# Designing a minibinder for a Bys1 family protein

The target is a Bys1 family protein from the fungal order Hypocreales, or possibly one domain of it.

Target sequence: MVKVLDLVVLGSALSPLASAIGNARVVNNCPFSVTITPVGNGQQFPPHTIAQGGSYSEPFTSDSQSTGRDLKVTVTPGTPANSPHTVFGYTLAGGTIWYNLSDNGGGHPFQGHRLLQASGNPTCPRNDWPNGVQPSGNQVRNCESNDDVTLTLCA

Starting design, a 67-residue helical minibinder: NPEMIKVLIIYRNLSEDYPGEKLDKLRKLEKKLRKAANDEDPDEDKVKKYIKKMQKLIKEIQEEAQQ

Computed backbone of the complex, before any changes:
Amino acid sequence: MVKVLDLVVLGSALSPLASAIGNARVVNNCPFSVTITPVGNGQQFPPHTIAQGGSYSEPFTSDSQSTGRDLKVTVTPGTPANSPHTVFGYTLAGGTIWYNLSDNGGGHPFQGHRLLQASGNPTCPRNDWPNGVQPSGNQVRNCESNDDVTLTLCA
Amino acid sequence: NPEMIKVLIIYRNLSEDYPGEKLDKLRKLEKKLRKAANDEDPDEDKVKKYIKKMQKLIKEIQEEAQQ
Repeated sequence: MVKVLDLVVLGSALSPLASAIGNARVVNNCPFSVTITPVGNGQQFPPHTIAQGGSYSEPFTSDSQSTGRDLKVTVTPGTPANSPHTVFGYTLAGGTIWYNLSDNGGGHPFQGHRLLQASGNPTCPRNDWPNGVQPSGNQVRNCESNDDVTLTLCA
Repeated sequence: NPEMIKVLIIYRNLSEDYPGEKLDKLRKLEKKLRKAANDEDPDEDKVKKYIKKMQKLIKEIQEEAQQ
């Protein structure tokens, strides 16, 4: 009862002030570790290794020179330079988050494992790769930038 | 421009991992697209033209990579 009353009051206050930016998230449900290597503006940023059940998160980040940011995902101990990788790409543009999932040039490190890239807003389109391999067709989607976009590995 | 964003995301992915002659052509088109789009008086016909050329070339590159 107290939680319901608090939620109603907070909900009213949050509606006019809720312009928060969402996060790009990677959730690892696989029975092995993965490494996330962020890439932007021609630079590779420090990698983050996550075990089964772990996750990685970063706020959506603008990059005017490279038009956005790529999160390259490898099976640990692999690196993007030396190993197969899948790319979670995103571009933050004027309140819209553009996101894609790609294997182009990176091999198929998650073949046989479902990959699901989805917004927290269920009306926004998703990339669902039931066998972990990029299907034909356009994999670029968009949503409002105030919701997270989550890539679930071994979904 | 939504179609411009789409081609630039895919170009970024490819430019990180896919060296070659077709990527060199794509890089030149990307520069022309950015110049046309960022002009004080943008030429919308040129922007549309370069987007279409990039889309065609991206499709060719992706089809080759999937074989």

The site is a surface of strands bordered by loops. Target Thr91, Trp98 and Val140 offer a largely nonpolar patch, while target Asp70, Lys72, His85 and Asn100 offer charges and hydrogen bonds. The binder lays its first helix across both regions.

All structures and binding outcomes here are computer predictions, not measurements. Each design makes substitutions in the best binder so far, called the template, and is compared with it.

## 1. Lys6→Val/Asn13→Gln

What follows when the first helix trades a lysine for valine and lengthens an amide side chain?

Prediction: The design scores above the start and becomes the template. Binder Gln13 keeps the hydrogen bonds to target Asp70 and Asn100 and adds packing against Asp70 and Val87, plausibly through its extra methylene. Binder Val6 still meets target Val140 but loses Trp98, and binder Ile9 loses target Trp98 and Asn100. Neither substitution can be credited alone.

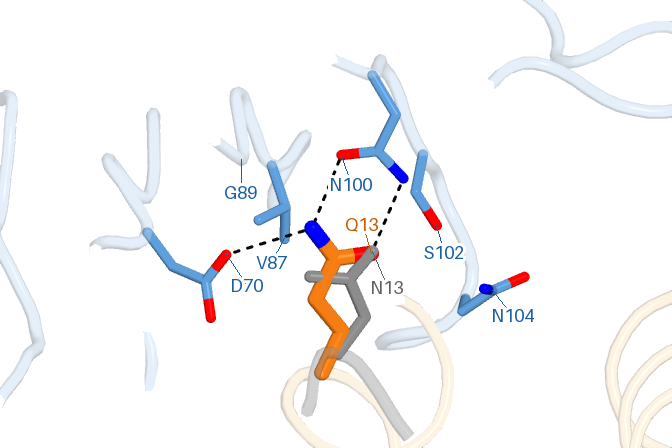
Asn13→Gln, with the old side chain gray, the new one orange, and target residues including Asp70, Val87 and Asn100 blue. The close-ups each come from a single predicted structure, whose polar contacts are dashed; some don't hold up in repeat predictions, and the text doesn't count them.

## 2. Arg12→Gln/Glu16→Thr

How do neutral polar residues compare with these charged ones in the first helix?

Prediction: This design ranks far lower. Binder Arg12 forms a salt bridge with target Asp70 and hydrogen bonds to Thr91 and the backbone of Arg69 and Tyr90. Gln12 instead bonds to the target backbone at Thr67 and Gly68. Binder Thr16 turns a salt bridge with target Lys72 into a hydrogen bond, and binder Gln13 loses its bond to Asp70. Lost charge pairing probably contributes.

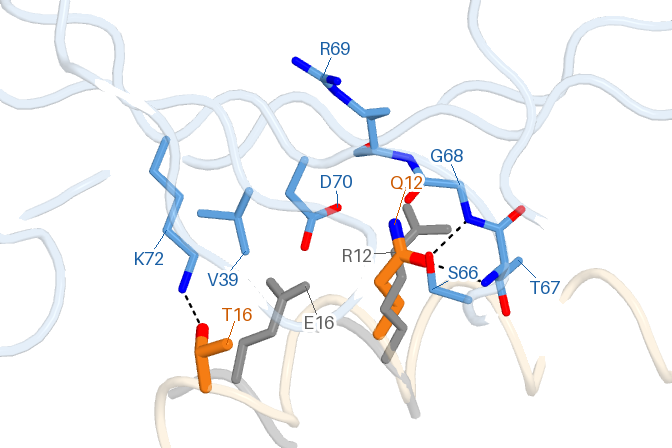
Arg12→Gln/Glu16→Thr beside target Thr67, Gly68, Asp70 and Lys72.

## 3. Arg12→His/Gln66→Lys

What happens with histidine at 12 and a lysine near the end of the third helix?

Prediction: The pair is expected to reduce affinity greatly. Binder His12 merely rests against target Thr67, apparently unable to reproduce arginine's network. Binder Lys66 gains a hydrogen bond to target Ser136, while binder Pro2 leaves target Trp98.

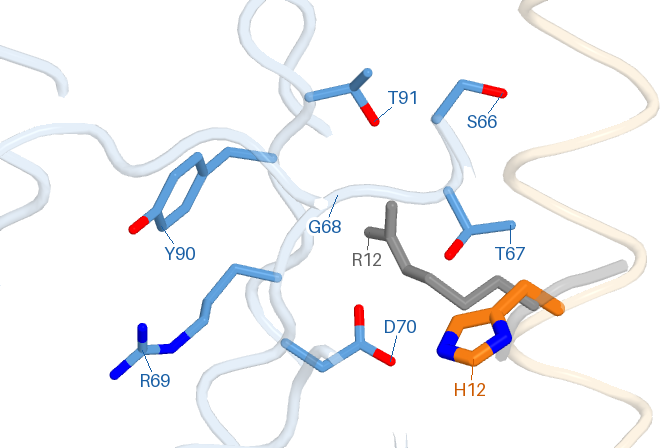
Arg12→His with target Thr67, Asp70 and Thr91.

## 4. Pro2→Ile/Arg12→Tyr

How does an aromatic residue at 12 fare alongside isoleucine at the start of the helix?

Prediction: It scores far below the template. No reliable binding pose emerges, so the new contacts are unknown. The substitutions remove both the proline lying against target Trp98 and the positive charge facing target Asp70.

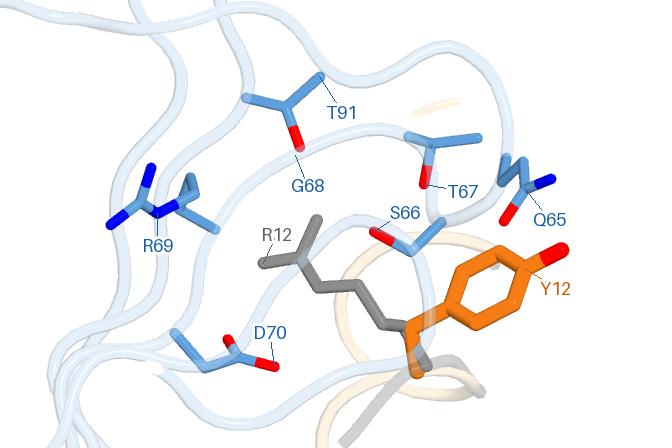
Arg12→Tyr laid onto the template's pose, near target Thr67, Asp70 and Thr91.

## 5. Val6→Tyr/Glu16→Asn

What is the effect of more bulk at 6 and no charge at 16?

Prediction: The design ranks lower. Binder Tyr6 keeps target Val140 and also reaches Asn138. Binder Asn16, however, only grazes target Val39 and Lys72, and the missing salt bridge to Lys72 may outweigh the added packing.

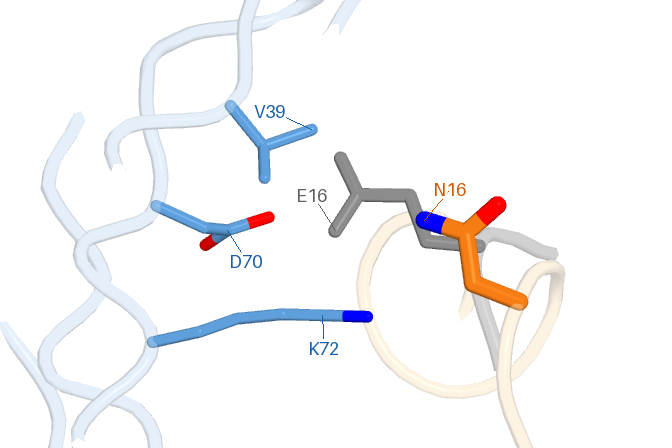
Glu16→Asn beside target Val39, Asp70 and Lys72.

## 6. Val6→Lys/Glu16→Asp

What if lysine returns at 6 while the acid at 16 is shortened?

Prediction: The design scores about level, and the template stays. Binder Lys6 touches both target Trp98 and Val140, and binder Arg12 adds a hydrogen bond to the backbone of target Ser66. Binder Asp16 gives up glutamate's packing but keeps the salt bridge to target Lys72, suggesting that charge matters more than length here.

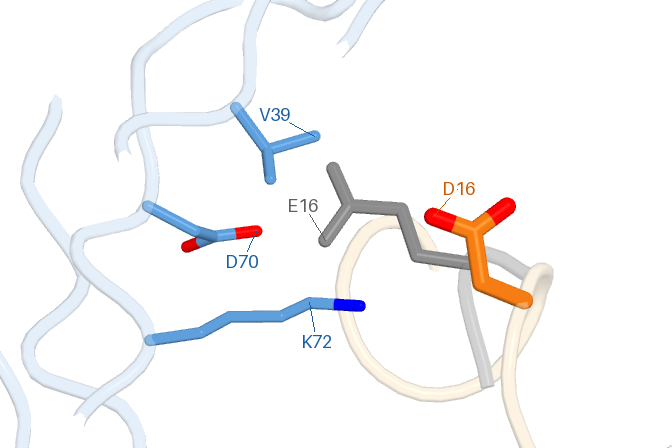
Glu16→Asp with target Val39, Asp70 and Lys72.

## 7. Ile5→Pro/Gln62→Lys

How does the binder respond to proline in its first helix and lysine in its third?

Prediction: Expected affinity is essentially unchanged, and neither substitution is kept. Binder Pro5 lies against target Trp98 as isoleucine does; proline is often tolerated in a helix's first turn. Binder Lys62 has no lasting contact. Elsewhere, packing is reshuffled: binder Ile9 gains target Trp98, for example, as binder Pro2 loses it.

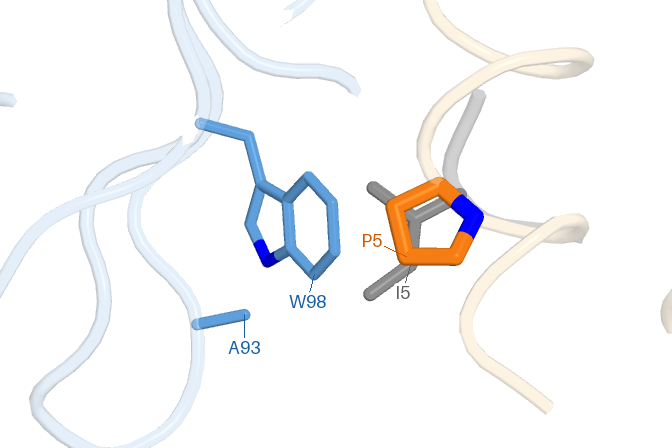
Ile5→Pro next to target Ala93 and Trp98.

## 8. Pro2→Lys/Arg12→Met

What comes of a positive charge at 2 and a long, uncharged side chain at 12?

Prediction: A large drop in affinity is expected. The binder cannot be placed with confidence. Methionine has much of arginine's reach, but can neither pair with target Asp70 nor donate hydrogen bonds to the nearby backbone, which may explain the drop.

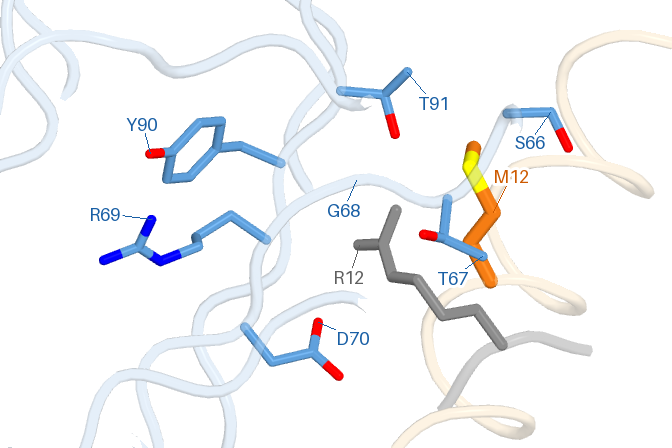
Arg12→Met among target Arg69, Asp70, Tyr90 and Thr91.

## 9. Arg12→Glu/Asp17→Gly

Where does a design rank with the charge reversed at 12 and the side chain removed at 17?

Prediction: It ranks far lower, and its pose is uncertain. In the template's arrangement, binder Glu12 would face the like charge of target Asp70. Glycine also forfeits binder Asp17's salt bridge to target Lys72 and hydrogen bond to His85, and may loosen the helix.

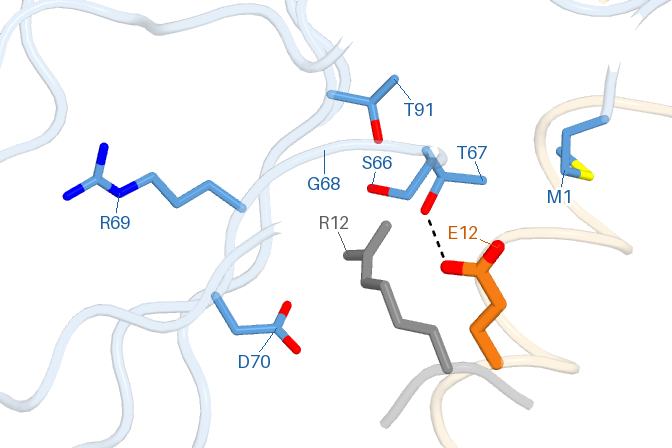
Arg12→Glu near target Arg69, Asp70 and Thr91.

## 10. Ile5→Ser/Arg12→Ser

What do small hydroxyl side chains do at these first-helix positions?

Prediction: The result falls far below the template, with no dependable pose. Serine at 5 offers little nonpolar surface to target Trp98, and serine at 12 is probably too short to link target Asp70 and Thr91.

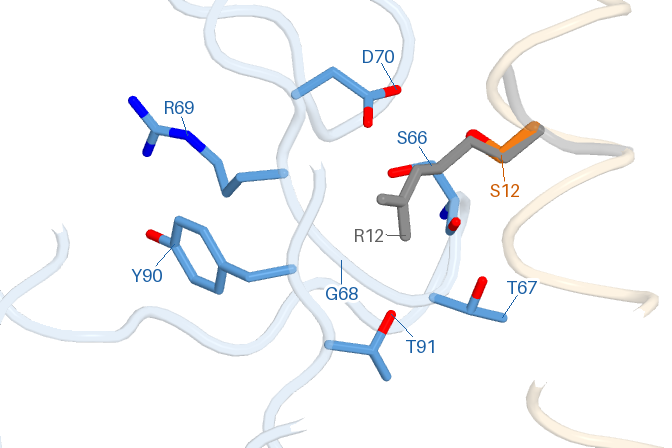
Arg12→Ser superimposed on the template's pose, with target Asp70, Tyr90 and Thr91.

## 11. Arg12→Asn/Asp17→His

How do an amide at 12 and an imidazole at 17 perform?

Prediction: Together they are expected to reduce affinity sharply. The binding geometry is unresolved. Both residues can form hydrogen bonds, but neither supplies the charge used in the template's salt bridges to target Asp70 and Lys72.

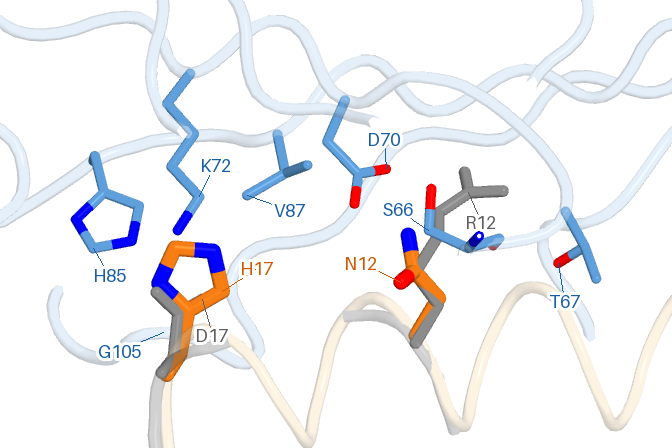
Arg12→Asn/Asp17→His laid onto the template's pose, beside target Asp70, Lys72 and His85.

## 12. Arg12→Leu/Gln13→Val

What if these neighbours in the first helix both become hydrophobic?

Prediction: The design scores far below the template and has no trustworthy placement. Leucine and valine would cover target Asp70 and Asn100 without satisfying their polar groups, a likely penalty.

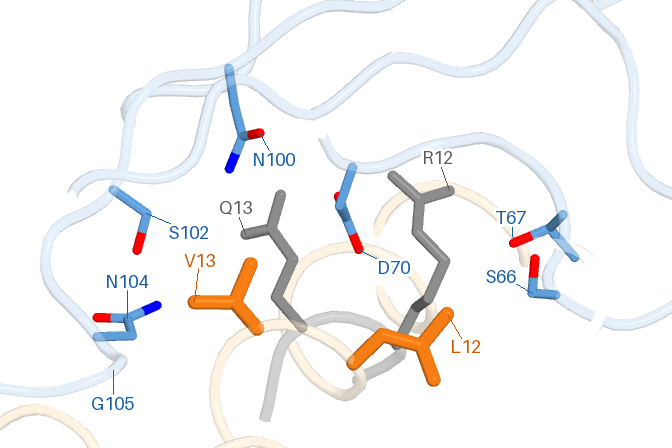
Arg12→Leu/Gln13→Val overlaid on the template's pose, near target Asp70, Asn100 and Ser102.

## 13. Arg12→Thr/Tyr18→Thr

How does threonine fare at 12 and in the loop after the first helix?

Prediction: This pair ranks far lower, with no clear pose. Short, branched threonine probably cannot replace arginine at target Asp70, and the ring of binder Tyr18, which rests on target Gly105, is also gone.

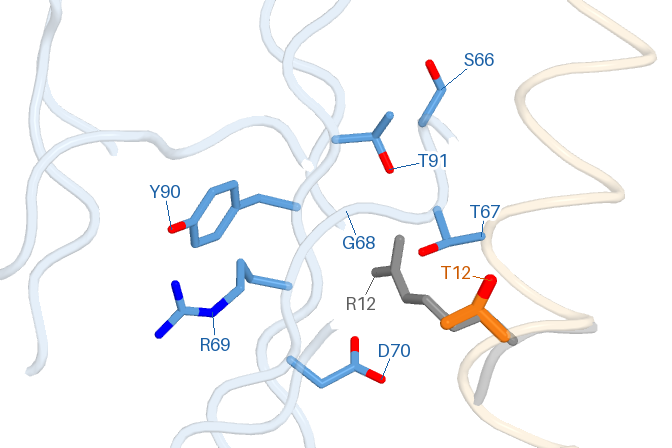
Arg12→Thr with target Gly68, Asp70 and Thr91.

## 14. Gln13→Asn/Gln62→Lys

What happens when asparagine returns at 13, together with lysine at 62?

Prediction: Modelled affinity falls steeply. Binder Asn13 keeps the hydrogen bond to target Asn100 but loses Asp70 and Val87, although binder Ile9 gains packing on target Asn100 and Val140. Binder Lys62 gives up only a faint touch on target Asn104. Since it also appears in design 7, which scores level, the shorter amide is the likelier cause.

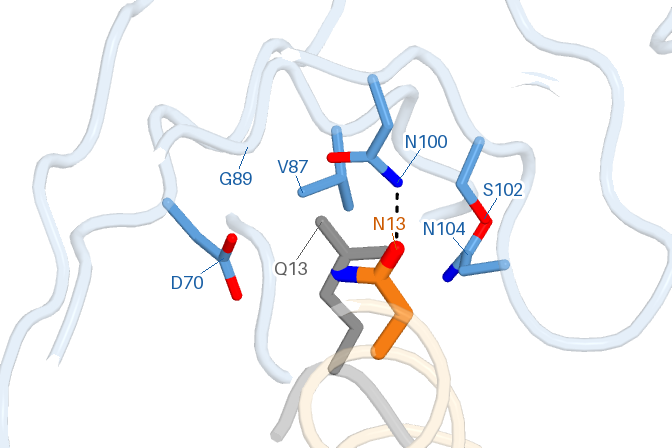
Gln13→Asn beside target Asp70, Val87 and Asn100.

## 15. Ile9→Leu/Glu16→Asp

What results from moving the side-chain branch at 9 and shortening the acid at 16?

Prediction: The pair is expected to enhance affinity, and this design becomes the template. Where binder Ile9 meets only target Thr91, Leu9 nestles among Tyr90, Trp98, Asn100 and Val140. Binder Ile5 gains target Thr91, and binder Val6 gains target Trp98. Binder Asp16 preserves the salt bridge to target Lys72, though it remains close to Asp70's like charge. Leucine's fit seems the main benefit, but it is not tested alone.

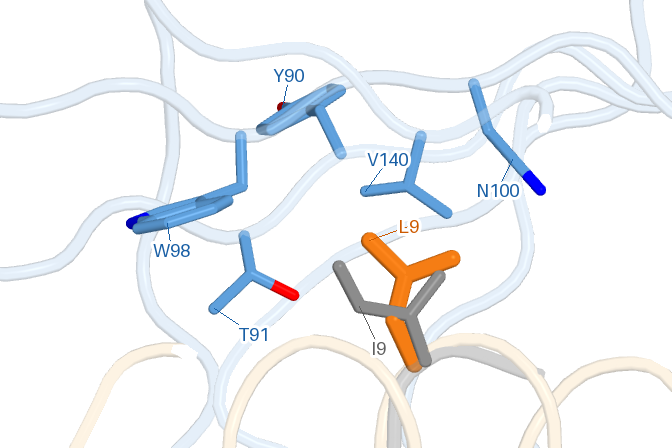
Ile9→Leu among target Tyr90, Thr91, Trp98, Asn100 and Val140.

## 16. Ile5→Asp/Ile10→Leu

How does the new template take an acid at 5 and leucine at 10?

Prediction: The ranking hardly moves, so the template is retained. Binder Asp5 stays against target Trp98 and adds a hydrogen bond to it, but loses Thr91. Binder Leu10 meets target Val140 as before. Binder Arg34 gains a hydrogen bond to the backbone of target Gln65, while binder Leu14 loses target Asn104. Gains and losses may cancel.

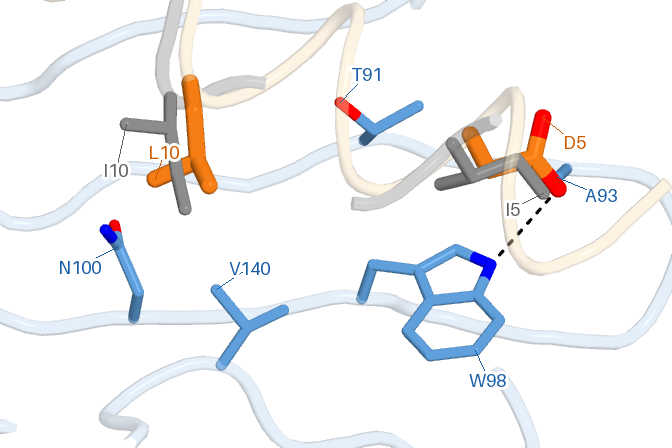
Ile5→Asp/Ile10→Leu with target Thr91, Trp98 and Val140.

## 17. Ile5→Asp/Asp39→Ala

What if the same acid at 5 comes with alanine in a binder loop?

Prediction: This combination scores far below the template. Binder Asp5 touches target Trp98, this time without a hydrogen bond. Binder position 39 has no stable target contact before or after, so the contacts do not explain a drop this large. An effect on the binder's own fold is possible.

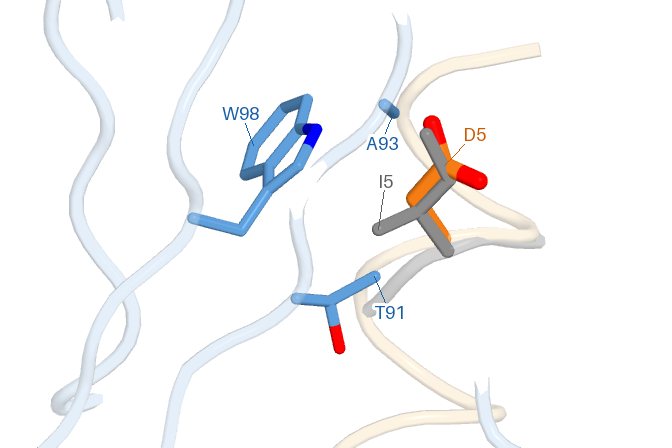
Ile5→Asp near target Thr91, Ala93 and Trp98.

## 18. Leu9→Ile/Gln62→Lys

How does restoring isoleucine at 9 turn out, with lysine at 62?

Prediction: The design ranks lower. Binder Ile9 again meets only target Thr91, leaving the patch around Trp98 and Val140, and binder Ile5 loses Thr91. Binder Lys62 just brushes target Asn104. Because binder Asp16 is still present, the result supports the inference that leucine's shape helps in design 15.

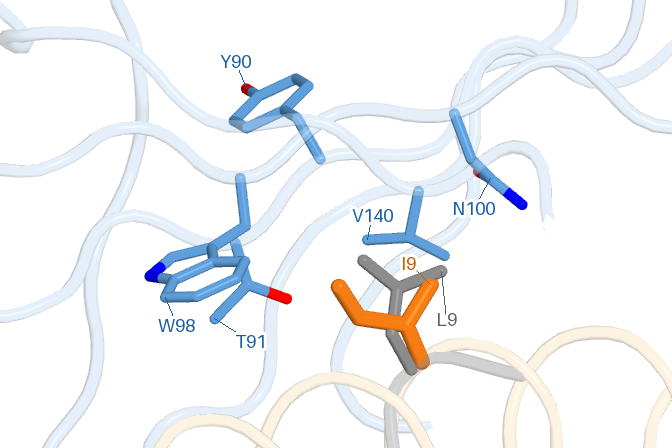
Leu9→Ile beside target Thr91, Trp98 and Val140.

## 19. Ile5→Asp/Leu23→Val

What does aspartate at 5 do when paired with a smaller residue in the second helix?

Prediction: The design scores above the template, and both substitutions are kept. Binder Asp5 leaves target Thr91 but lies against Trp98 and hydrogen-bonds to it, plausibly at the indole NH. Binder position 23 makes no lasting target contact with either side chain. As Asp5 appears in level, much lower and higher designs, its partner substitution seems to matter in ways the contacts do not fully explain.

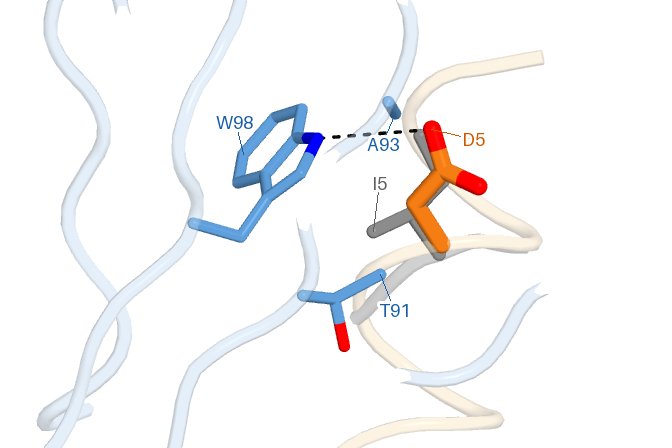
Ile5→Asp with target Thr91, Ala93 and Trp98.

## What this target wants from a binder

Design 19 is the best overall. It ranks far higher than the start, has a confidently predicted interface, and carries Ile5→Asp/Lys6→Val/Ile9→Leu/Asn13→Gln/Glu16→Asp/Leu23→Val.

Final sequence: NPEMDVVLLIYRQLSDDYPGEKVDKLRKLEKKLRKAANDEDPDEDKVKKYIKKMQKLIKEIQEEAQQ

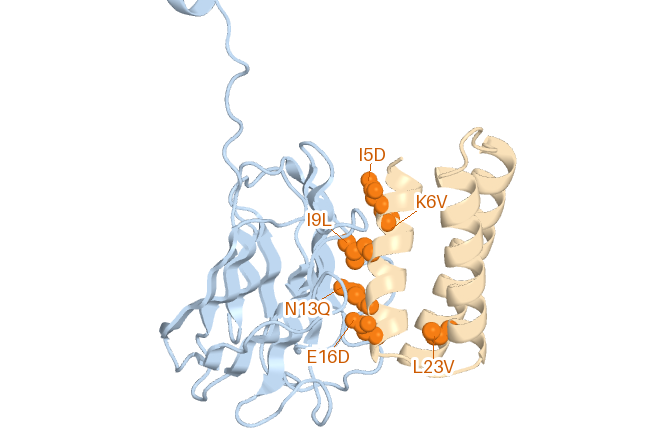
The final complex, with the target pale blue, the binder pale orange and side chains that differ from the start as orange spheres.

Above all, the predictions favor arginine at binder position 12, where its long, charged side chain joins target Asp70, Thr91 and the nearby backbone. Every design replacing it ranks far lower, although each carries a second substitution and lysine is untested. Beside it, they favor glutamine at 13, long enough to bond with target Asp70 and Asn100 while touching Val87.

On one side of this polar centre, leucine is preferred to isoleucine at binder position 9, against target Tyr90, Trp98 and Val140, with nonpolar binder residues 2, 6 and 10 in support. Position 5 is more permissive: isoleucine, proline and, in some backgrounds, aspartate all suit target Trp98. On the other side, the predictions favor acids at binder positions 16 and 17 facing target Lys72, with either length acceptable at 16.

They argue against replacing binder Arg12, shortening Gln13, putting hydrophobic residues over target Asp70, or removing the acids near target Lys72. Positions away from the interface, such as binder 23 and 39, should not be assumed neutral.